Scientist: The target is a cytoplasmic protein from Alphaproteobacteria.

Target sequence: MRKPLMPKATASWLIENTSLSFEQIGNFVGLHILEIQAIADGEVSSGILPRNPVENGELSKEEISKCEKNQKLGLTIRDSDIPVPETKTKGSRYTPLSKRADKPNGIYWFIKNLPEMPDSKICKLIGTTKKTVQSIRDRSYWNIQNVRAQNPFELGLCNKEDIEAIIDKYRNKD

Starting minibinder sequence: DRYKRRFQLTVNFGIEYFPELEKGLLRAWREVESGKLDREEAYYEQEEIEDFFKENGVYPLLLRVLN

The two are predicted to dock like this:
């Protein structure tokens, strides 16, 4: 049986807005009852906005009311007719060419290897903000545990001529 | 406020599908919510998060949440 797109957000809404049991909610969203209890106690859902499954077409009010009257009944997800967007067939090669996904690694390479390079130069070359550069410096970047220094030219973030000029300018004694 | 709502939904989606990123994503959301990140900075942060979702094959699901 298909589950909601946002299991935790949906569970949060059902907890607050229905009299369904935690077992009914957990079975519907595919989360263990202990996790439902943690959400209800405010331990794990403080930053997640509740998501109404009736407005999103994943559940009917009638199904909710039916299950509220009988805790032995399980909620049934409604069929969704909305197709998931698909990439077209052309260019289905799997060479990872996303420059944007590699930007943090290239930023960190500059920070580590060219410490005298100004943040503004990093921002111009890679197409990012000083805030993002600073977050990588102080390790508050949202995905920091997955950031590894990688040469920005090898990542496709800049031209060979540009990176060679930057290295010549800022790699003095390092 | 529309950029903040979009950002919040994107963060919540990330927590649903990558629970190990919860602390970092919530920190980013708090900075956008409080105004420590202005609109332009939030735009770039949003782009970085969306690119991560694209590389991990979940961007079409995010689009369903946002639309």
């Amino acid at each position: 049986m298909r589950k909601p797109l946002m299991p935790k957000a949906t569970a949060s809404w059902l907890i607050e807005n229905t009299s369904l049991s935690f077992e009914q909610i957990g079975n519907f969203v595919g989360l263990h009852i202990l996790e439902i209890q943690a959400i209800a106690d405010g331990e794990v859902s403080s930053g997640i906005l509740p998501r109404n499954p009736v407005e999103n077409g994943e559940l009917s009010k009638e199904e909710i009311s039916k299950c509220e009257k009988n805790q032995k009944l399980g909620l049934t997800i409604r069929d969704s007719d909305i197709p998931v967007p698909e990439t077209k067939t052309k260019g289905s090669r799997y060479t990872p060419l996303s420059k944007r996904a590699d930007k943090p690694n290239g930023i960190y390479w500059f920070i580590k290897n060219l410490p005298e390079m100004p943040d503004s130069k990093i921002c111009k070359l890679i197409g990012t903000t000083k805030k993002t550069v600073q977050s990588i410096r102080d390790r508050s970047y949202w995905n920091i545990q997955n950031v590894r220094a990688q040469n920005p030219f090898e990542l496709g973030l800049c031209n060979k001529e540009d990176i060679e000029a930057i290295i010549d300018k800022y790699r003095n004694k390092d | 406020d529309r950029y903040k709502r979009r950002f919040q939904l994107t963060v919540n989606f990330g927590i649903e599908y990558f629970p190990e990123l919860e602390k970092g994503l919530l920190r980013a959301w708090r900075e956008v919510e409080s105004g420590k990140l202005d609109r332009e900075e939030a735009y770039y942060e949003q782009e970085e998060i969306e690119d991560f979702f694209k590389e991990n094959g979940v961007y079409p699901l995010l689009l369903r949440v946002l639309n």

All structures and binding effects discussed here are predicted by computation, not measured.

What does the binder change p.Leu25Glu/p.Phe52Trp do?

Colleague: Predicted binding is reduced. Binder Leu25 in helix 2 and Phe52 in helix 3 both rest against target Trp142. Afterward the binder shifts: Glu25 only grazes target Tyr94, while Trp52 meets target Gly91 and Ser92, hydrogen bonding to the latter's backbone. Losing nonpolar cover on Trp142 may be the cost, though neither change is isolated. The starting design remains the running best.

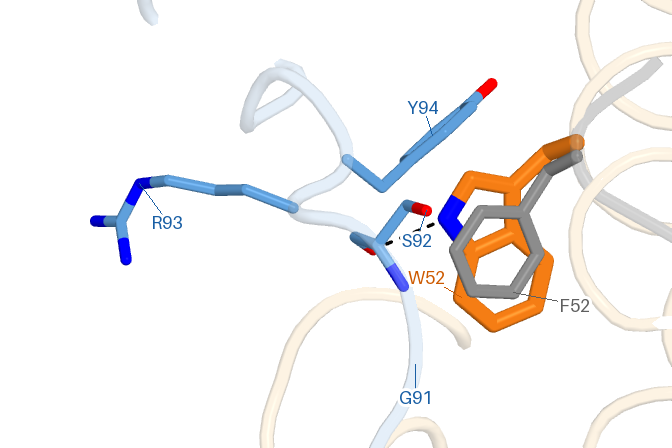
The p.Phe52Trp site near target Gly91 to Tyr94, with the old binder laid onto the new pose, the old side chain gray, the new orange and target residues blue. Only one of the repeated predictions is pictured each time, with dashes for its possible hydrogen bonds; the discussion ignores those that don't recur across predictions.

Scientist: What about p.Asn12Leu/p.Glu55Gln?

Colleague: The modelled interaction gets weaker, so the pair is dropped. In binder helix 1, Asn12 hydrogen bonds to the backbone of target Gly47 and Leu49. Leucine touches both, but its side chain cannot make those bonds, a plausible reason for the decline. In helix 3, position 55 gives up target Ser98 for faint contact with Arg100 to Asp102.

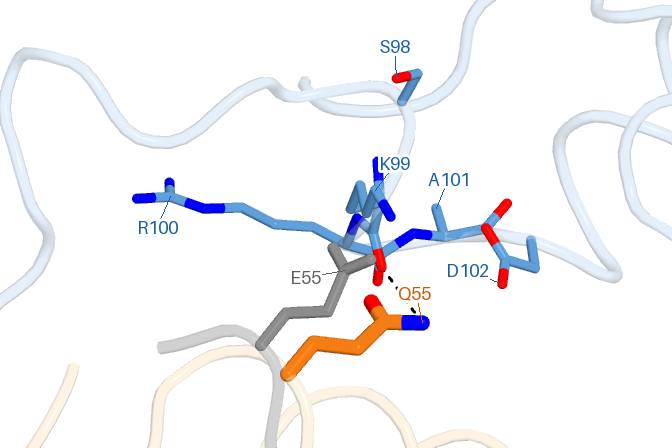
The p.Glu55Gln site beside target Ser98 to Asp102.

Scientist: And p.Val65Leu?

Colleague: Predicted binding is improved, making this the running best. Both side chains reach from binder helix 4 to target Leu5 and Met6, and the longer leucine may fit this hydrophobic patch more snugly. Binder Leu61 also takes over from Arg64 in packing against target Leu5.

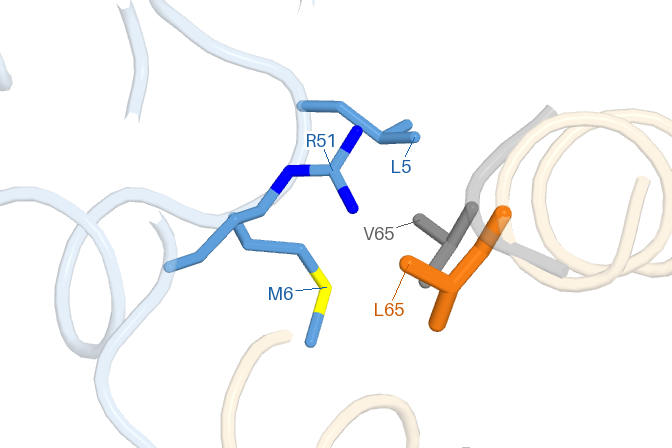
The p.Val65Leu site with target Leu5, Met6 and Arg51.

Scientist: How does p.Leu65Glu compare?

Colleague: The modelled interaction gets much weaker, and Leu65 stays. Glutamate still touches target Met6 and forms a salt bridge with target Arg51, but leaves Leu5. Binder Asn12 also loses its bonds to the target backbone. The new charge pair apparently cannot replace the hydrophobic fit.

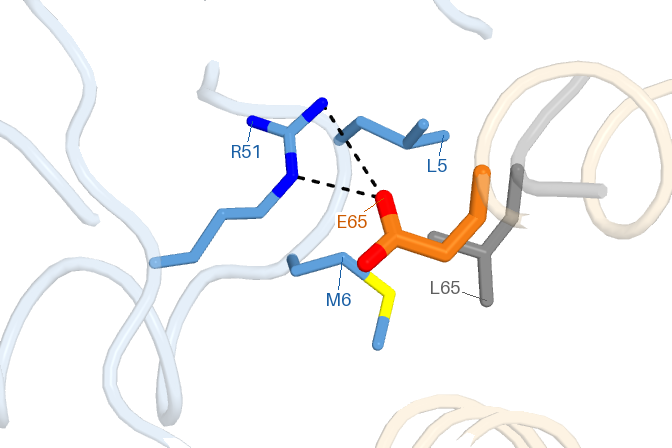
The p.Leu65Glu site with target Leu5, Met6 and Arg51.

Scientist: What happens with p.Gln8Glu/p.Arg64Glu?

Colleague: Predicted binding is greatly reduced, so neither is kept. Position 8 in binder helix 1 touches target Leu49 either way. In helix 4, Arg64 only brushes target Leu5 and Asp81, whereas Glu64 lies against Leu5 and Pro83. These contacts do not explain the loss, although added negative charge near target Asp81 could contribute.

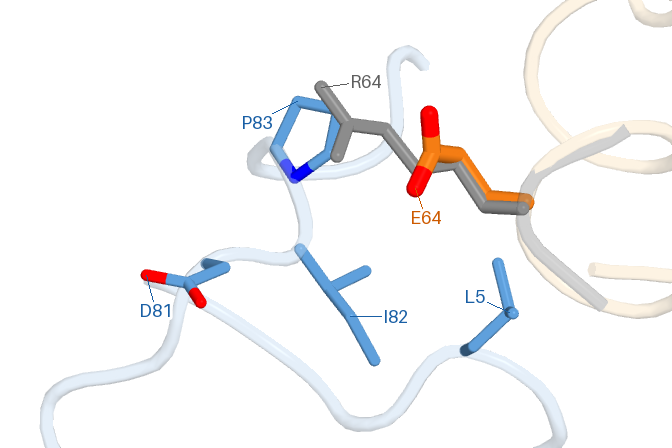
The p.Arg64Glu site near target Leu5, Asp81, Ile82 and Pro83.

Scientist: What does p.Leu25Ile do?

Colleague: It leaves predicted binding essentially unchanged, and leucine is retained. Isoleucine, which branches closer to the backbone, makes less contact with target Trp142. Binder Glu45 gains a hydrogen bond to that tryptophan, perhaps compensating.

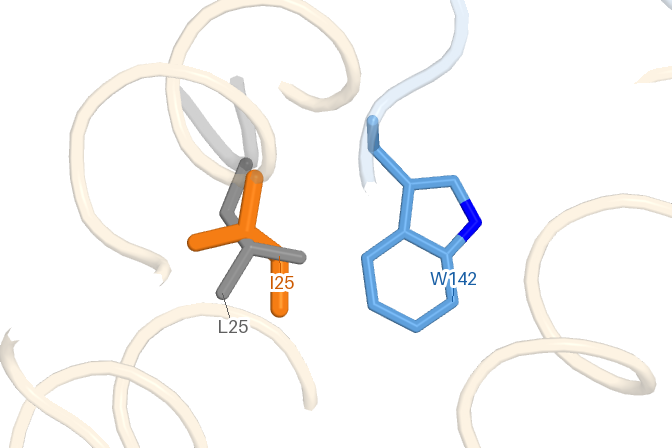
The p.Leu25Ile site beside target Trp142.

Scientist: And p.Arg27Ala/p.Glu41Ala?

Colleague: The modelled interaction is about as strong as before, so the running best stands. Binder Arg27 in helix 2 skims target Ser140, and Glu41 in helix 3 leans on target Lys131. Neither alanine holds a lasting contact. The binder repositions, and its Glu45 gains a hydrogen bond to target Tyr94 and a salt bridge to target Arg100, possibly offsetting the losses.

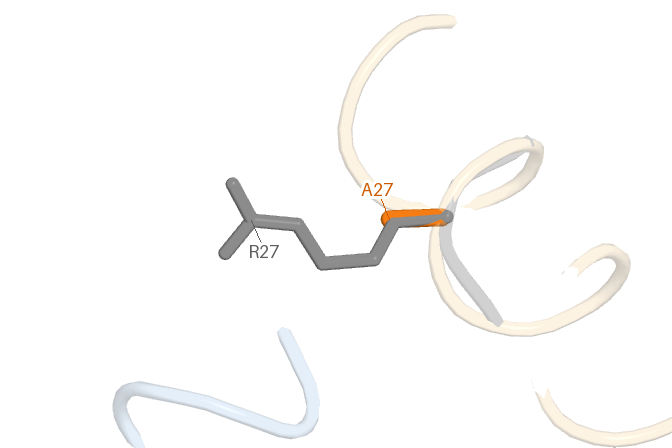
The p.Arg27Ala site, with the old binder laid onto the new pose and no target residue close enough to draw.

Scientist: How does p.Tyr17Phe/p.Glu45Tyr fare?

Colleague: Predicted binding is sharply reduced, and both changes are discarded. Binder Tyr17 in helix 1 hydrogen bonds to the backbone of target Leu5, while Glu45 in helix 3 lightly touches target Thr132, Tyr141 and Trp142. The variant cannot be placed reliably. The missing hydroxyl at 17, the added ring at 45, or both could be responsible.

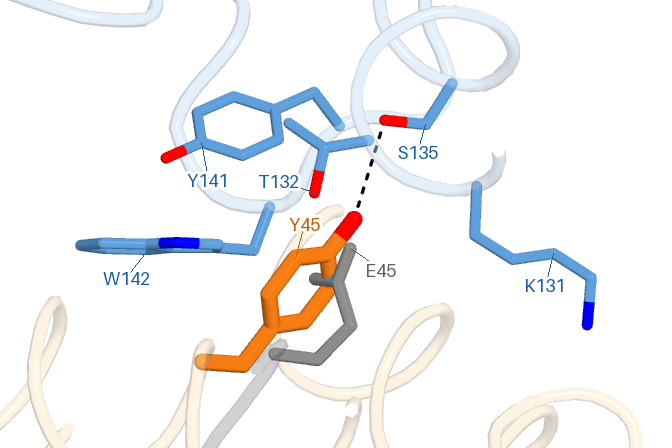
The p.Glu45Tyr site near target Thr132, Tyr141 and Trp142.

Scientist: What about p.Glu16Tyr?

Colleague: The modelled interaction gets far weaker, so Glu16 stays. From binder helix 1, this glutamate lies along target Met6, Pro7 and Lys8 and hydrogen bonds to the backbone of Lys8 and Ala9. A carboxylate suits the exposed amide groups where a helix begins, and a bulky ring probably cannot substitute. The variant has no dependable pose to inspect.

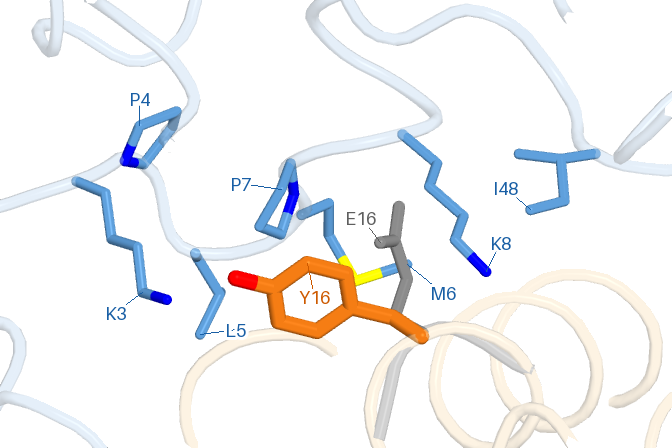
The p.Glu16Tyr variant laid onto the earlier pose, near target Met6, Pro7 and Lys8.

Scientist: The next step is p.Glu55Leu. What happens?

Colleague: Predicted binding is more or less unchanged, and the change is not adopted. In the running best, binder Glu55 has no stable partner. Leucine reaches target Leu97 and Ala101, but this extra nonpolar contact brings no clear benefit.

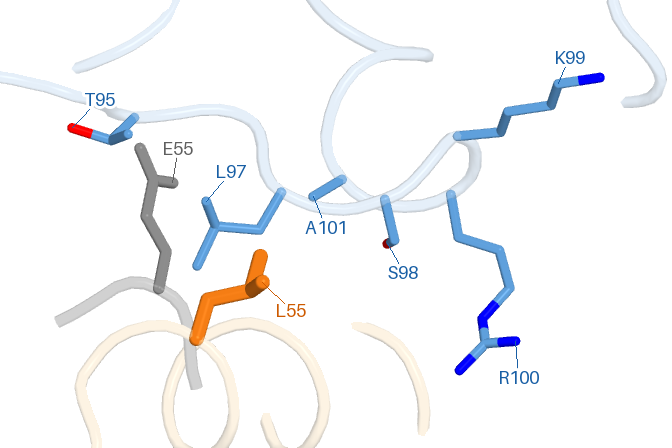
The p.Glu55Leu site near target Leu97 and Ala101.

Scientist: And p.Ile15Gly?

Colleague: There is a large reduction in predicted binding, so isoleucine remains. Ile15 in binder helix 1 sits against target Ile48, and the glycine variant finds no trustworthy pose. Glycine removes the hydrophobic side chain and tends to loosen helices, either of which could explain this.

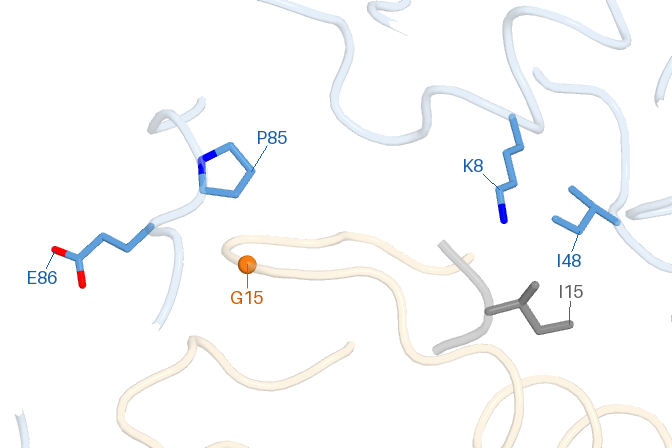
The p.Ile15Gly variant laid onto the earlier pose, near target Lys8 and Ile48.

Scientist: What comes of p.Glu16Asp?

Colleague: A much weaker modelled interaction, and the running best stands. Aspartate keeps the charge but is one carbon shorter, and the binder's placement becomes uncertain. Together with the tyrosine result, this suggests that bonding to the backbone of target Lys8 and Ala9 takes both glutamate's carboxylate and its reach.

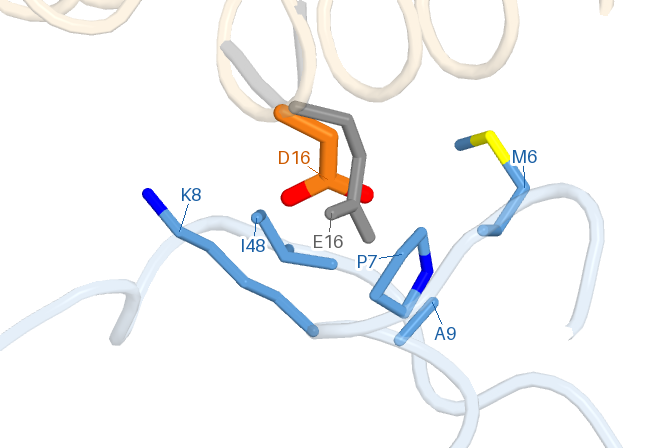
The p.Glu16Asp variant laid onto the earlier pose, beside target Met6 to Ala9.

Scientist: How about p.Asn12Phe/p.Leu21Val?

Colleague: Predicted binding is reduced, and the pair is set aside. Binder Phe12 touches target Gly47 and Leu49 without asparagine's hydrogen bonds, and binder Ile15 loses target Ile48. The binder also moves, with position 21 in helix 2 trading target Trp142 for Tyr94. Either disturbance could matter.

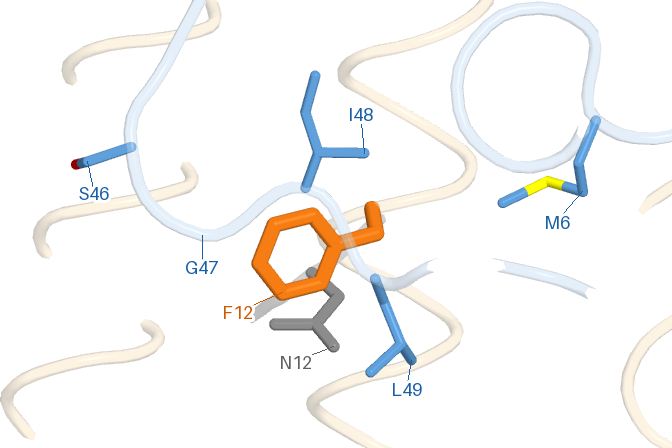
The p.Asn12Phe site near target Gly47, Ile48 and Leu49.

Scientist: What does p.Glu45Met/p.Leu61Tyr do?

Colleague: The modelled interaction gets stronger, and both changes join Leu65 in the running best. Binder Met45 settles against target Trp142, which glutamate only grazes, and a flexible nonpolar chain plausibly suits that ring. In helix 4, position 61 moves from target Leu5 and Pro85 to Val84 and Pro85. Along that same target loop, Lys88 gains a backbone hydrogen bond with binder Tyr17 and contact with binder Phe18, while Thr87 meets binder Pro19. Neither change can be credited alone.

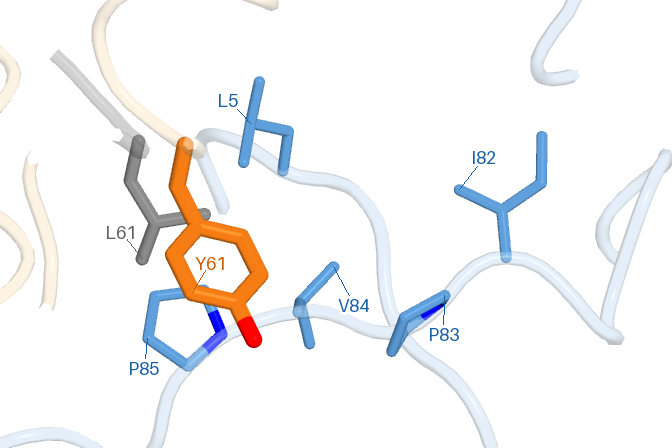
The p.Leu61Tyr site near target Leu5, Val84 and Pro85.

Scientist: And p.Gln8Phe/p.Asp51Gln?

Colleague: This step reduces predicted binding and is not carried forward. Binder Phe8 lies against target Leu49, which glutamine now only brushes. In helix 3, Asp51 forms a salt bridge with target Arg100, whereas neutral Gln51 just skims target Ser98. Losing the charge pair may outweigh the added packing, though the phenylalanine could also be at fault.

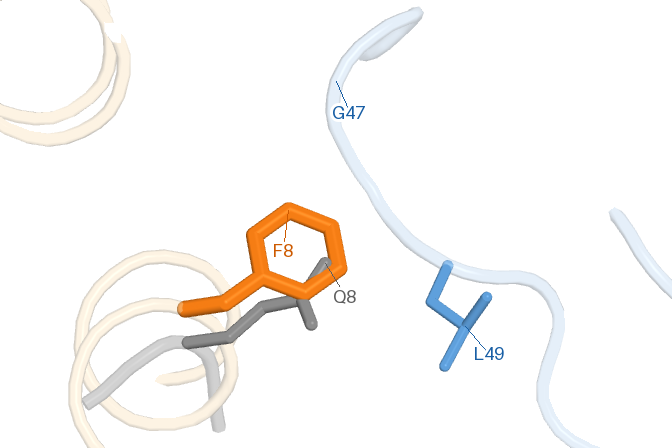
The p.Gln8Phe site beside target Gly47 and Leu49.

Scientist: What about p.Gln8Glu/p.Asn12Tyr?

Colleague: The modelled interaction gets weaker, so neither change is kept. Binder Glu8 meets target Leu49, and Tyr12 spreads over target Gly47 to Leu49 but lacks asparagine's bond to the Leu49 backbone. Binder Ile15 slips off target Ile48, and the recently gained Tyr17 and Pro19 contacts disappear. Every replacement of binder Asn12 shows that Ile15 loss, hinting that asparagine helps position helix 1, though each comes with a second change.

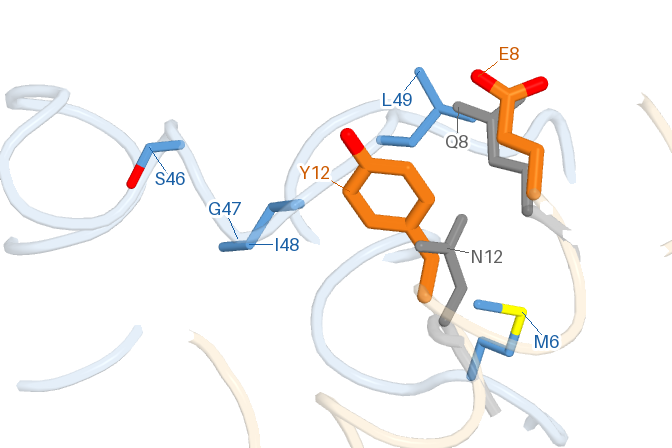
The p.Gln8Glu/p.Asn12Tyr sites near target Gly47, Ile48 and Leu49.

Scientist: Which design is best overall?

Colleague: The one carrying p.Glu45Met/p.Leu61Tyr/p.Val65Leu. Its predicted binding is greatly improved over the start, and its interface is modelled with confidence.

Final sequence: DRYKRRFQLTVNFGIEYFPELEKGLLRAWREVESGKLDREEAYYMQEEIEDFFKENGVYPYLLRLLN

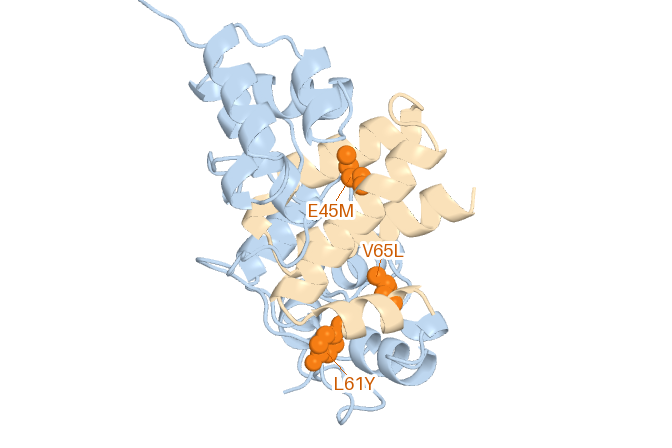
The final complex, with the target pale blue, the binder pale orange and side chains that differ from the start as orange spheres.

Scientist: What does this target want from a binder?

Colleague: In binder helix 1, the predictions favor glutamate at 16 for the backbone of target Lys8 and Ala9, and hydrophobic isoleucine at 15 against target Ile48. Asn12 and Tyr17 also bond to the target backbone and look worth keeping, though that evidence comes from paired changes.

In helix 4, they favor leucine at 65 beside target Met6. Tyrosine at 61 against target Val84 and Pro85 is favored together with methionine at 45 in helix 3. Met45 joins binder Leu25, Ile49 and Phe52 in a nonpolar cluster around target Trp142, and an acid at 51 probably helps by pairing with target Arg100.

Binder positions 27, 41 and 55 appear more tolerant. The predictions argue against shortening or enlarging Glu16, glycine at 15, an acid at 65, acids at both 8 and 64, and, less certainly, trading Asn12's hydrogen bonds for bulk.